# An antibody Fv against a Paragonimus UPF0506 protein

This site on a UPF0506 domain-containing protein from Paragonimus posed a problem of mixed chemistry. Exposed aromatic rings needed a nonpolar cover, while the amides, charges and loop backbone beside them needed polar partners.

Target sequence: MMTGCVIFWSVLLLLTVKEARADDCKEVGEICDGTVFNRCCGELRCQRTFTSRGTCRQCIANGYLCGTDSHCCSKNCYFFQCRS

Starting Fv: VH: EVQLVESGGGLVQPGGSLRLSCAASGFTFSDYSMVWVRQAPGKGLEWVAFIYRSGGSTYYADTMKGRFTISRDNSKNTLYLQMNSLRAEDTAVYYCTRDDYDTTGFDVWGQGTLVTVSS VL: DIQMTQSPSSLSASVGDRVTITCSASSSVKEVYWYQQKPGKSPKPWIYRTSNLESGVPSRFSGSGSGTDFTLTISSLQPEDFATYYCQHGSSKGVTFGQGTKVEIK

Folding the sequences together gives this model.
């Protein structure tokens, strides 16, 4: 068990590191975009700034692009931007 | 003083093309999303296109599908509307307007530029 | 596709009259914006988020409503109020204006 256990744990560590890199969702403040590689964790939303790229936030602030009311901090997505 | 001034309107034949410009002054242009709205003679207001403050996202009314392109040059404080495949029903006064997301909606309007599409 | 229908399309009224303009949406909307336009001029923002007067708008104007039905009311019409008024709704699909209500002097 000792040699096989060491190799198994080494492979598991590599899988967890690779899984964290490959499945590593972006947390609050990290850079996101429209790809699966740069998606926000859980219920976080990608608050876009200049282009399709943005930063992950708990909700989208006023003046940033939106597609649905529930994503906005204000719960109001009006004419493509979050608003009060 | 906050100001928007449209230019580039005129008479054009059906199927023709025209490029409208809107010069902005008196405010930080790159802080605001911009909009084109048109008004046919004796008719109401119709939204044409929207461009986000960064220039990276654009949206169009369904009736302009693939014919009109909104763009902006933030270094020149200028908004553009490229209109192709023009039709008689595109005859209107074209307004550029500033979208103030925080309070008022479309809070600053230019004087408009007339586009007439006629043979 | 939410349609905004204003009623009436035009009206004639005397100075001092109470004027009410309605804006009806084809389905429920959260809020509307109102714009005033005088002949030969560009539109002006007038009322935002249903009931809030823009800076410089006289207190004789008011806005109200919810769901599908919204109103702009002028409590005592003045000569400078003769204009066309547009309601507007915005969504993730764009902006829709009502067809306008022209207020004329009797």
């Amino acid at each position: 068990m000792m040699t096989g256990c060491v190799i198994f744990w080494s492979v598991l560590l590599l899988l967890t590191v690779k899984e964290a890199r490959a499945d590593d969702c972006k947390e609050v403040g990290e850079i996101c975009d429209g790809t699966v590689f740069n998606r926000c964790c859980g219920e976080l939303r990608c608050q876009r700034t200049f282009t399709s790229r943005g930063t992950c936030r708990q909700c989208i602030a006023n003046g940033y692009l939106c597609g649905t009311d529930s994503h906005c901090c204000s719960k109001n997505c009006y004419f493509f931007q979050c608003r009060s | 003083e906050v100001q928007l001034v449209e230019s580039g309107g005129g008479l054009v034949q059906p199927g023709g093309s025209l490029r409208l410009s809107c010069a902005a002054s008196g405010f930080t242009f790159s802080d605001y999303s911009m909009v084109w709205v048109r008004q046919a003679p004796g008719k109401g207001l119709e939204w044409v296109a929207f461009i986000y403050r960064s220039g990276g996202s654009t949206y169009y009314a369904d009736t302009m599908k693939g014919r009109f392109t909104i763009s902006r040059d933030n270094s020149k404080n200028t908004l553009y509307l490229q209109m192709n495949s023009l039709r008689a029903e595109d005859t209107a006064v074209y307004y550029c307007t500033r979208d103030d997301y925080d309070t008022t909606g479309f809070d600053v309007w230019g004087q408009g530029t007339l586009v007439t599409v006629s043979s | 596709d939410i349609q905004m229908t204003q009623s009436p399309s035009s009206l004639s009224a005397s100075v001092g009259d109470r004027v009410t303009i309605t804006c009806s949406a084809s389905s429920s909307v959260k809020e509307v914006y109102w714009y005033q336009q005088k002949p030969g001029k560009s539109p002006k923002p007038w009322i935002y988020r249903t009931s809030n007067l823009e800076s410089g708008v006289p207190s004789r104007f008011s806005g109200s409503g919810s769901g599908t039905d919204f109103t702009l009311t002028i409590s005592s019409l003045q000569p400078e109020d003769f204009a066309t008024y547009y309601c507007q709704h915005g969504s993730s699909k764009g902006v829709t204006f009502g067809q306008g209500t022209k207020v004329e002097i009797k």

Numbering is sequential along each chain. H: and L: mark the binder's heavy and light chains, and unprefixed residues belong to the target. Every structure and verdict here reflects how a structure prediction model saw the interface, and none came from an experiment.

The starting Fv surrounded Y78, F79 and F80 with residues from both chains, hydrogen-bonded to G63 and Q81, and formed salt bridges with D69 and R83. It was the first template, meaning the best design so far, from which each mutant was made and against which it was judged.

## The polar rim and CDR-H2

H:R53P + H:D99M + L:G94L was far inferior by the score, and no reliable binding pose emerged. In the template, H:R53 had hydrogen-bonded to the G63 backbone, H:D99 had engaged Q81 and R83, and L:G94 had grazed F79 and F80. Proline and methionine cannot reproduce those polar links, and leucine needs more room than glycine, so any of the three could have been responsible.

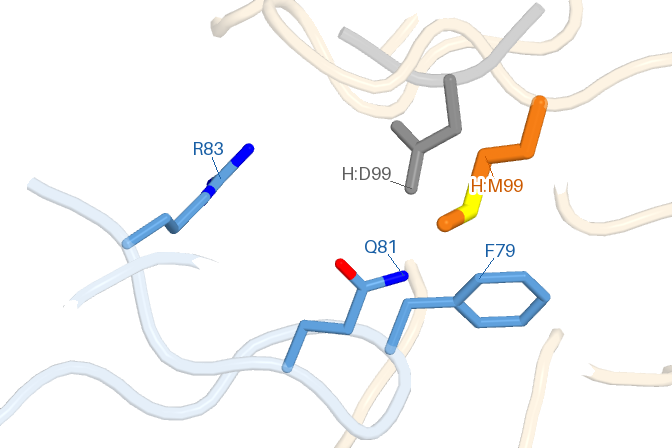
H:D99M near F79, Q81 and R83, with the old side chain gray, the new one orange and target residues blue, as in every close-up. The close-ups each come from a single predicted structure, whose polar contacts are dashed; the text follows the consensus of the predictions, so the two can differ.

H:S57A was superior by the score and became the template. Alanine rested against L65 as serine had, and neighbouring H:G56 gained a backbone-to-backbone hydrogen bond with T51. Removing a hydroxyl from beside a leucine probably made a better nonpolar match and let the loop settle.

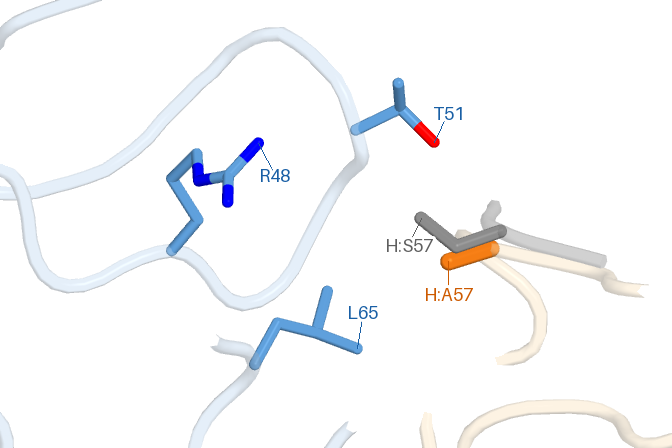
H:S57A with R48, T51 and L65.

The mutant H:V35Q + H:Y101R + L:R49Y came out inferior. Glutamine kept the valine's contact with F79 but put a polar amide against the ring. Arginine traded the tyrosine's packing on N62, G63 and R83 for a backbone hydrogen bond to G63, while L:Y49 brushed N76 instead of S84. H:Y52 also exchanged its bond to G63 for one to R48 and left Y64 and Q81. The lost packing may have outweighed the new bonds, which included one from H:D102 to S84.

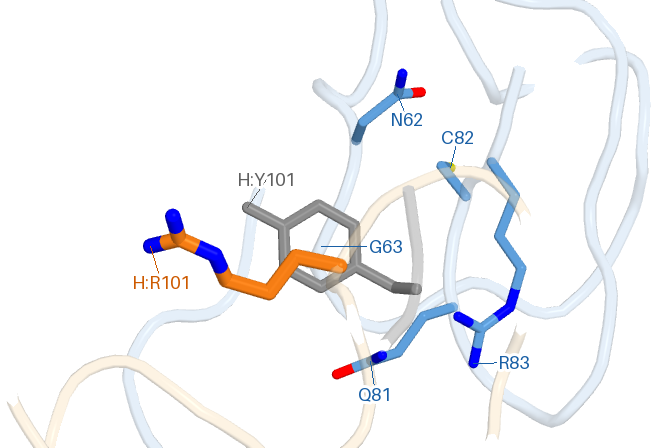
H:Y101R with N62, G63, Q81, C82 and R83.

With H:S33P + L:R49Y + L:G94A, the design was far inferior and could not be placed confidently on the target. Proline removed the hydroxyl with which H:S33 had bonded to Q81. The two light-chain positions had made only glancing contacts, though even alanine can distort a turn built around glycine. Their separate effects remained unknown.

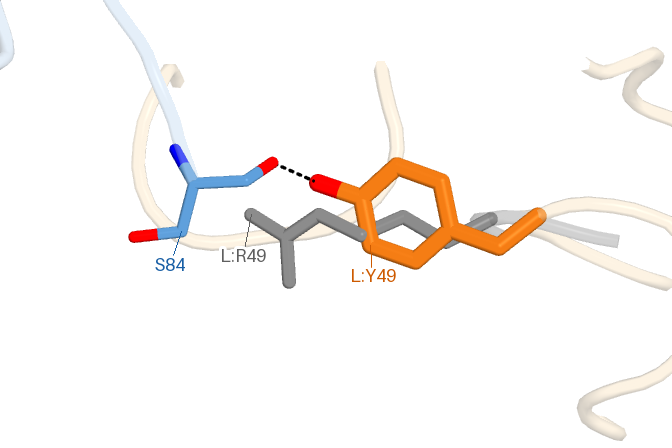
L:R49Y beside S84.

H:S54R + L:R49Q + L:S92F was about level by the score, so the template stayed. Arginine gave up the serine's hydrogen bond to the T49 backbone and lay against the target's F50. Glutamine bonded to the S84 backbone, and phenylalanine covered G67 as serine had. Elsewhere, the H:G56–T51 backbone pairing, the L:G90–Y78 bond and H:Y101's contact with R83 disappeared. Gains and losses apparently cancelled.

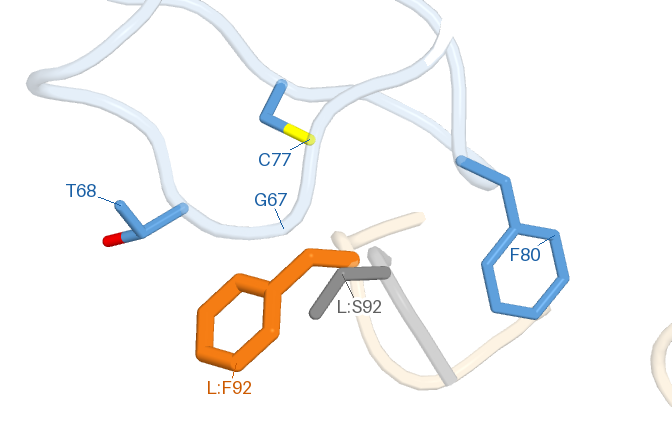
L:S92F with G67, T68, C77 and F80.

The score rated H:G56S + H:D99E inferior. The glycine backbone had been hydrogen-bonded to T51, whereas serine only skimmed that region. Glutamate, one carbon longer than aspartate, kept the bond to Q81 and touched F79 but lost the salt bridge to R83. A new bond from L:Y33 to R83 evidently did not compensate. Both replacements were chemically modest, which suggested that exact geometry mattered here.

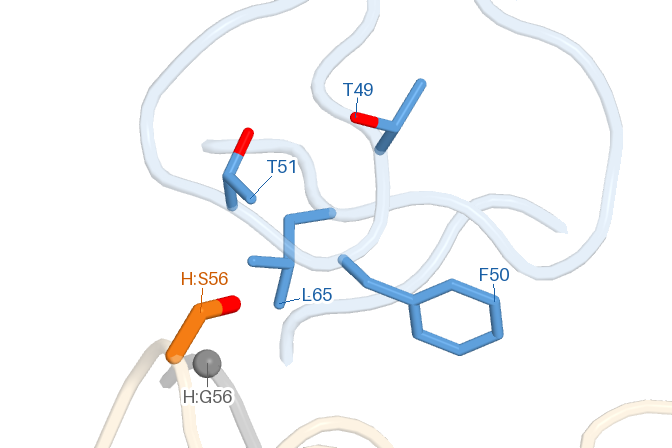
H:G56S with the target's T49, F50, T51 and L65.

## Around the aromatic patch

H:F50Y + L:K30R proved far inferior, leaving no trustworthy pose. H:F50 had packed against F79, F80 and Q81, and L:K30 had formed a salt bridge with D69 and a hydrogen bond with N76. A buried hydroxyl without a partner, or a broader charged group that fitted poorly, could each explain the result.

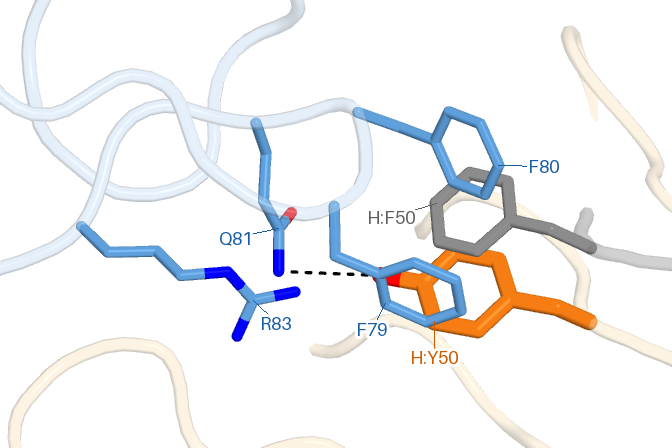
H:F50Y with F79, F80, Q81 and R83.

On its own, L:G90L was inferior by the score. Leucine added packing on Y78 and F79 but lost the glycine's backbone hydrogen bond to Y78. L:E31 picked up a bond to that tyrosine, while H:Y52 lost its bond to G63 and H:G56 its backbone pairing with T51. Changes reaching into the other chain suggested that the extra bulk had shifted the whole Fv.

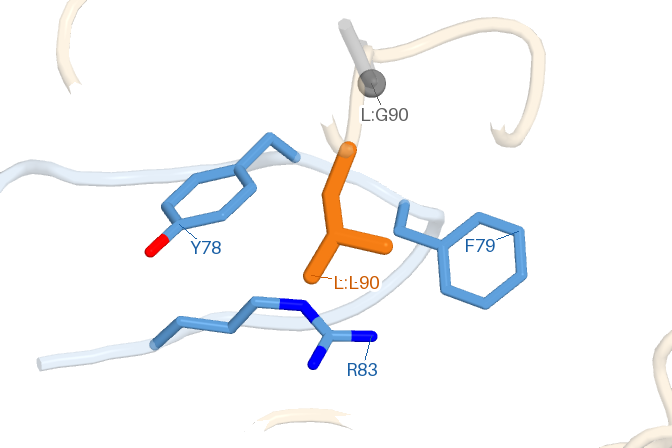
L:G90L with Y78, F79 and R83.

The single replacement H:Y59W was far inferior. Tryptophan kept the tyrosine's contact with F80 and also reached L65, so the contacts did not explain the drop. The larger ring may simply have been an awkward fit.

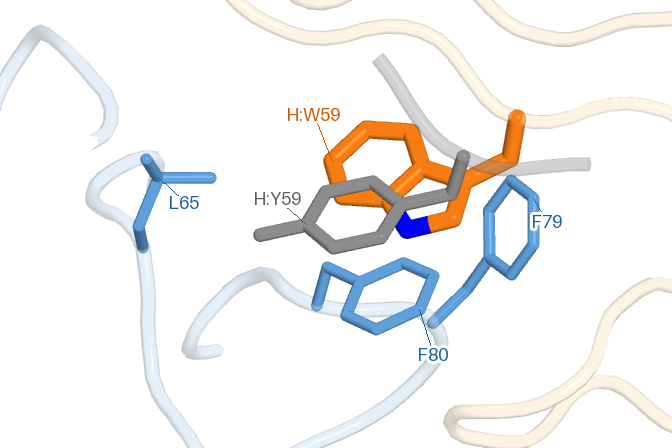
H:Y59W with L65, F79 and F80.

For H:Y59L + H:Y101H + L:R49E, the verdict was far inferior, with no dependable pose. Leucine removed the ring that had met F80, and histidine put a smaller, more polar ring where tyrosine had covered N62, G63 and R83. Glutamate reversed a charge that lay near S84. No one replacement could be singled out.

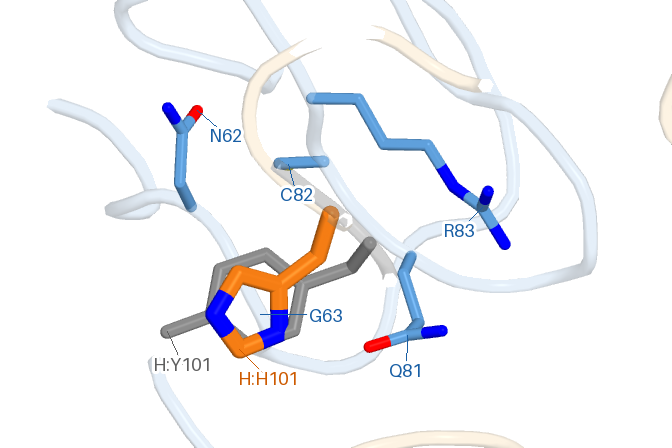
H:Y101H with N62, G63, Q81, C82 and R83.

## CDR-H3 and the cleft between the chains

H:Y101L + H:T104S was superior by the score, and both replacements entered the template. Leucine kept the contacts with G63 and R83 and reached Q81 in place of N62. Serine packed against Y78, where threonine had made no steady target contact. The two smaller side chains may have let CDR-H3 sit closer, offsetting the loss of the L:K30–D69 salt bridge.

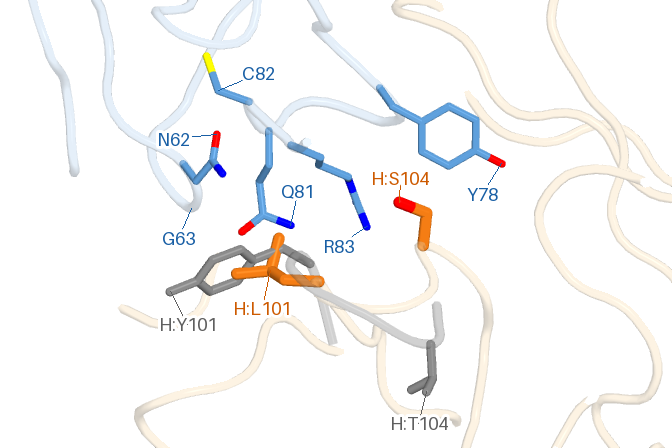
H:Y101L + H:T104S with N62, G63, Y78, Q81, C82 and R83.

Against this template, H:Y59F + H:D99S + L:G90F was inferior. H:F59 still met F80, but H:S99 had neither of the aspartate's links to Q81 and R83 and only grazed F79. L:F90 swapped the backbone bond to Y78 for packing on Y78 and F79. Although L:K30 regained D69, H:L101 lost its contacts with G63, Q81 and R83, as though CDR-H3 had lifted away.

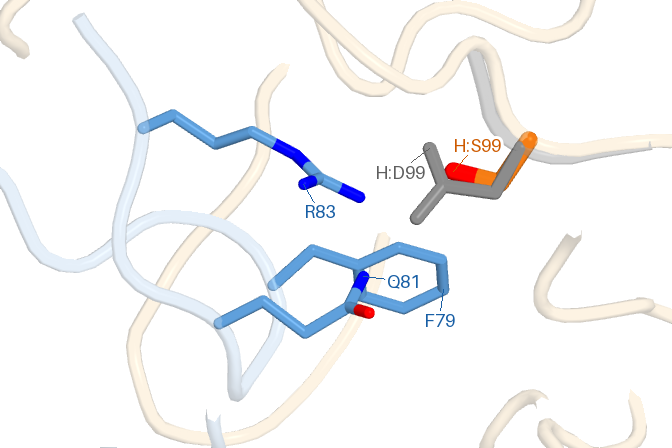
H:D99S with F79, Q81 and R83.

The combination H:F50W + L:Y33I + L:S91D was superior by the score and was carried forward whole. Tryptophan added L65 to the phenylalanine's contacts with F79, F80 and Q81. Isoleucine largely withdrew from Y78, and aspartate preserved the serine's backbone pairing with F79. L:S92 gained a backbone pairing with C77 and L:K30 recovered its salt bridge, while H:D99 lost its bond to Q81 and H:Y52 some packing. Wider nonpolar cover and the added pairing were plausible reasons, but the credit belonged to the set.

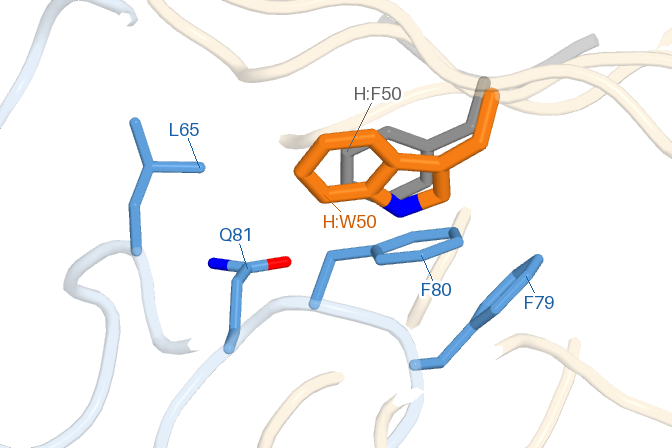
H:F50W with L65, F79, F80 and Q81.

H:L101Y + H:T103V + H:S104T was far inferior by the score. Tyrosine again lay on N62, G63 and R83 and lacked the leucine's contact with Q81. Threonine touched R83 as well as Y78, and H:103 stayed clear of the target with either residue. L:Q88 lost its hydrogen bond to Y78, consistent with a bulkier CDR-H3 disturbing the neighbouring light chain.

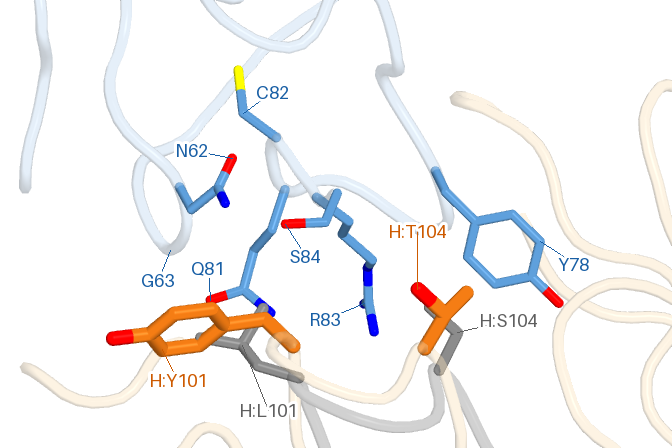
H:L101Y + H:S104T with N62, G63, Y78 and the stretch from Q81 to S84.

A far inferior score followed H:W50T + H:L101W, and the Fv was modelled in a different pose. H:T50 met F37 instead of L65, F79, F80 and Q81, while H:W101 lay on T35, V36 and R39 instead of G63, Q81 and R83. Removing a large central ring while adding one at the rim probably spoiled the match to the original site.

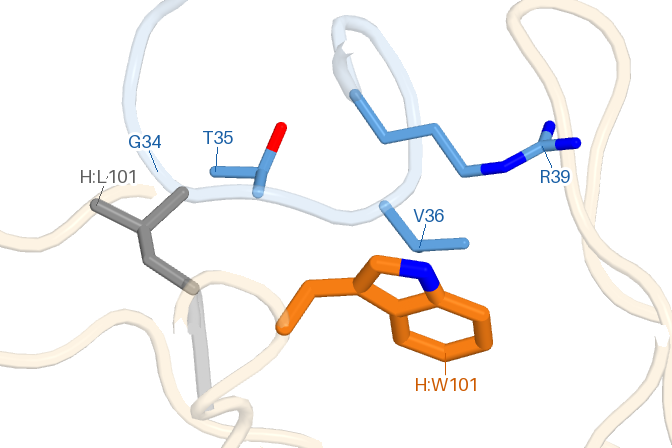
H:L101W with G34, T35, V36 and R39, the old binder overlaid on the new pose.

Tested alone, H:L101F was far inferior. Like tyrosine, phenylalanine contacted N62, G63 and R83 but missed Q81. Despite some new peripheral contacts, the H:V35–F79 packing, the L:Q88–Y78 bond and the L:S92–C77 pairing were lost. Since this ring had no hydroxyl, shape was the likelier problem, with branched leucine fitting better than a flat aromatic group.

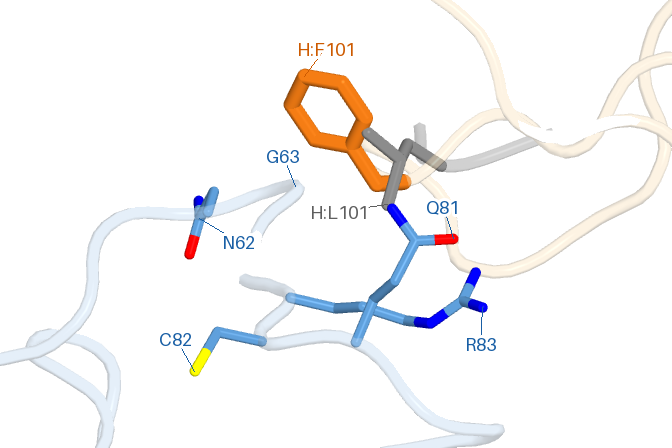
H:L101F with N62, G63, Q81, C82 and R83.

## The flanks at Y78 and G63

L:I33N + L:G90L scored as far inferior. Asparagine lost the isoleucine's faint contact with Y78. Leucine packed on Y78 and F79 and this time kept the backbone bond to Y78, but L:Q88 lost its own. H:V35 also left F79, and H:G56 lost a bond to T51. Crowding at L:90 would fit the earlier mutants, though asparagine may have contributed.

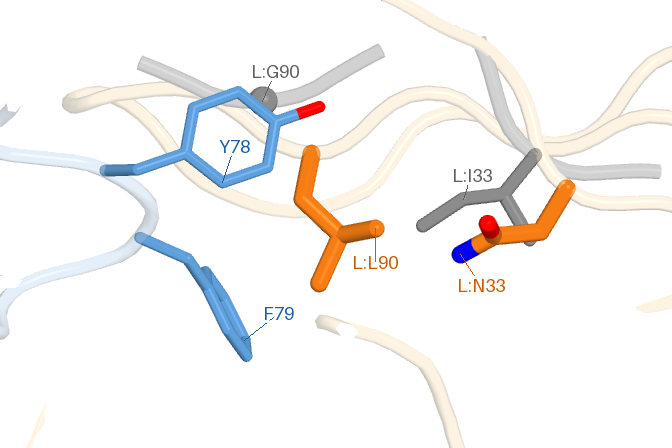
L:I33N + L:G90L with Y78 and F79.

By the score, H:Y52L was far inferior. Leucine preserved the packing on T49, L65 and Q81 but had no hydroxyl to bond to the G63 backbone, and the L:S92–C77 pairing also went. Tyrosine appeared to serve both as a nonpolar surface and as a polar anchor.

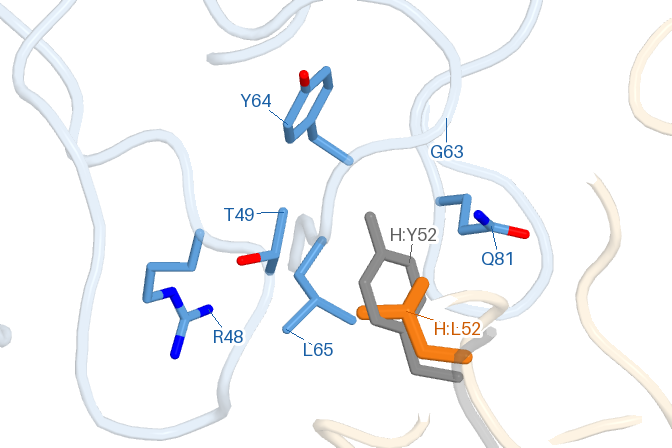
H:Y52L with R48, T49, G63, Y64, L65 and Q81.

## What the target wants

The best design carried H:F50W + H:S57A + H:Y101L + H:T104S + L:Y33I + L:S91D. It was far superior to the starting Fv by the score, with a confidently predicted interface.

Final Fv: VH: EVQLVESGGGLVQPGGSLRLSCAASGFTFSDYSMVWVRQAPGKGLEWVAWIYRSGGATYYADTMKGRFTISRDNSKNTLYLQMNSLRAEDTAVYYCTRDDLDTSGFDVWGQGTLVTVSS VL: DIQMTQSPSSLSASVGDRVTITCSASSSVKEVIWYQQKPGKSPKPWIYRTSNLESGVPSRFSGSGSGTDFTLTISSLQPEDFATYYCQHGDSKGVTFGQGTKVEIK

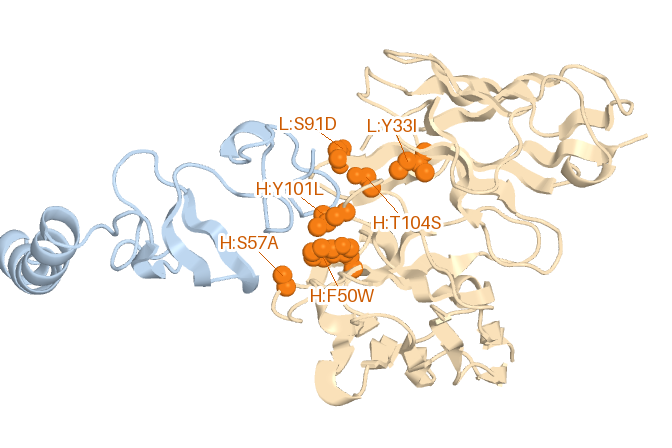
The final complex, with the target pale blue, the binder pale orange and side chains that differ from the start as orange spheres.

The predictions favored a nonpolar cradle for F79 and F80, built from H:V35, H:W47, H:W50, H:Y59, H:F106 and L:V95, with small, nonpolar H:A57 against L65. At CDR-H3 they favored compact side chains: leucine at H:101 against G63, Q81 and R83, accompanied by serine at H:104 beside Y78.

Around that core, the preferred model placed polar groups precisely. H:Y52 and H:R53 bonded to the G63 backbone, H:S54 to the T49 backbone, H:S33 to Q81 and L:Q88 to Y78. Aspartate at H:99 and lysine at L:30 countered R83 and D69. Backbone groups of H:G56, L:G90, L:D91 and L:S92 bonded to T51, Y78, F79 and C77, respectively.

Single replacements argued most clearly against leucine at H:52 or L:90, tryptophan at H:59 and phenylalanine at H:101. Replacing H:S33, H:G56 or H:D99 also fared poorly, though only in combinations. Overall, the predictions favored covering the aromatic patch closely while avoiding bulk that displaced the surrounding hydrogen bonds.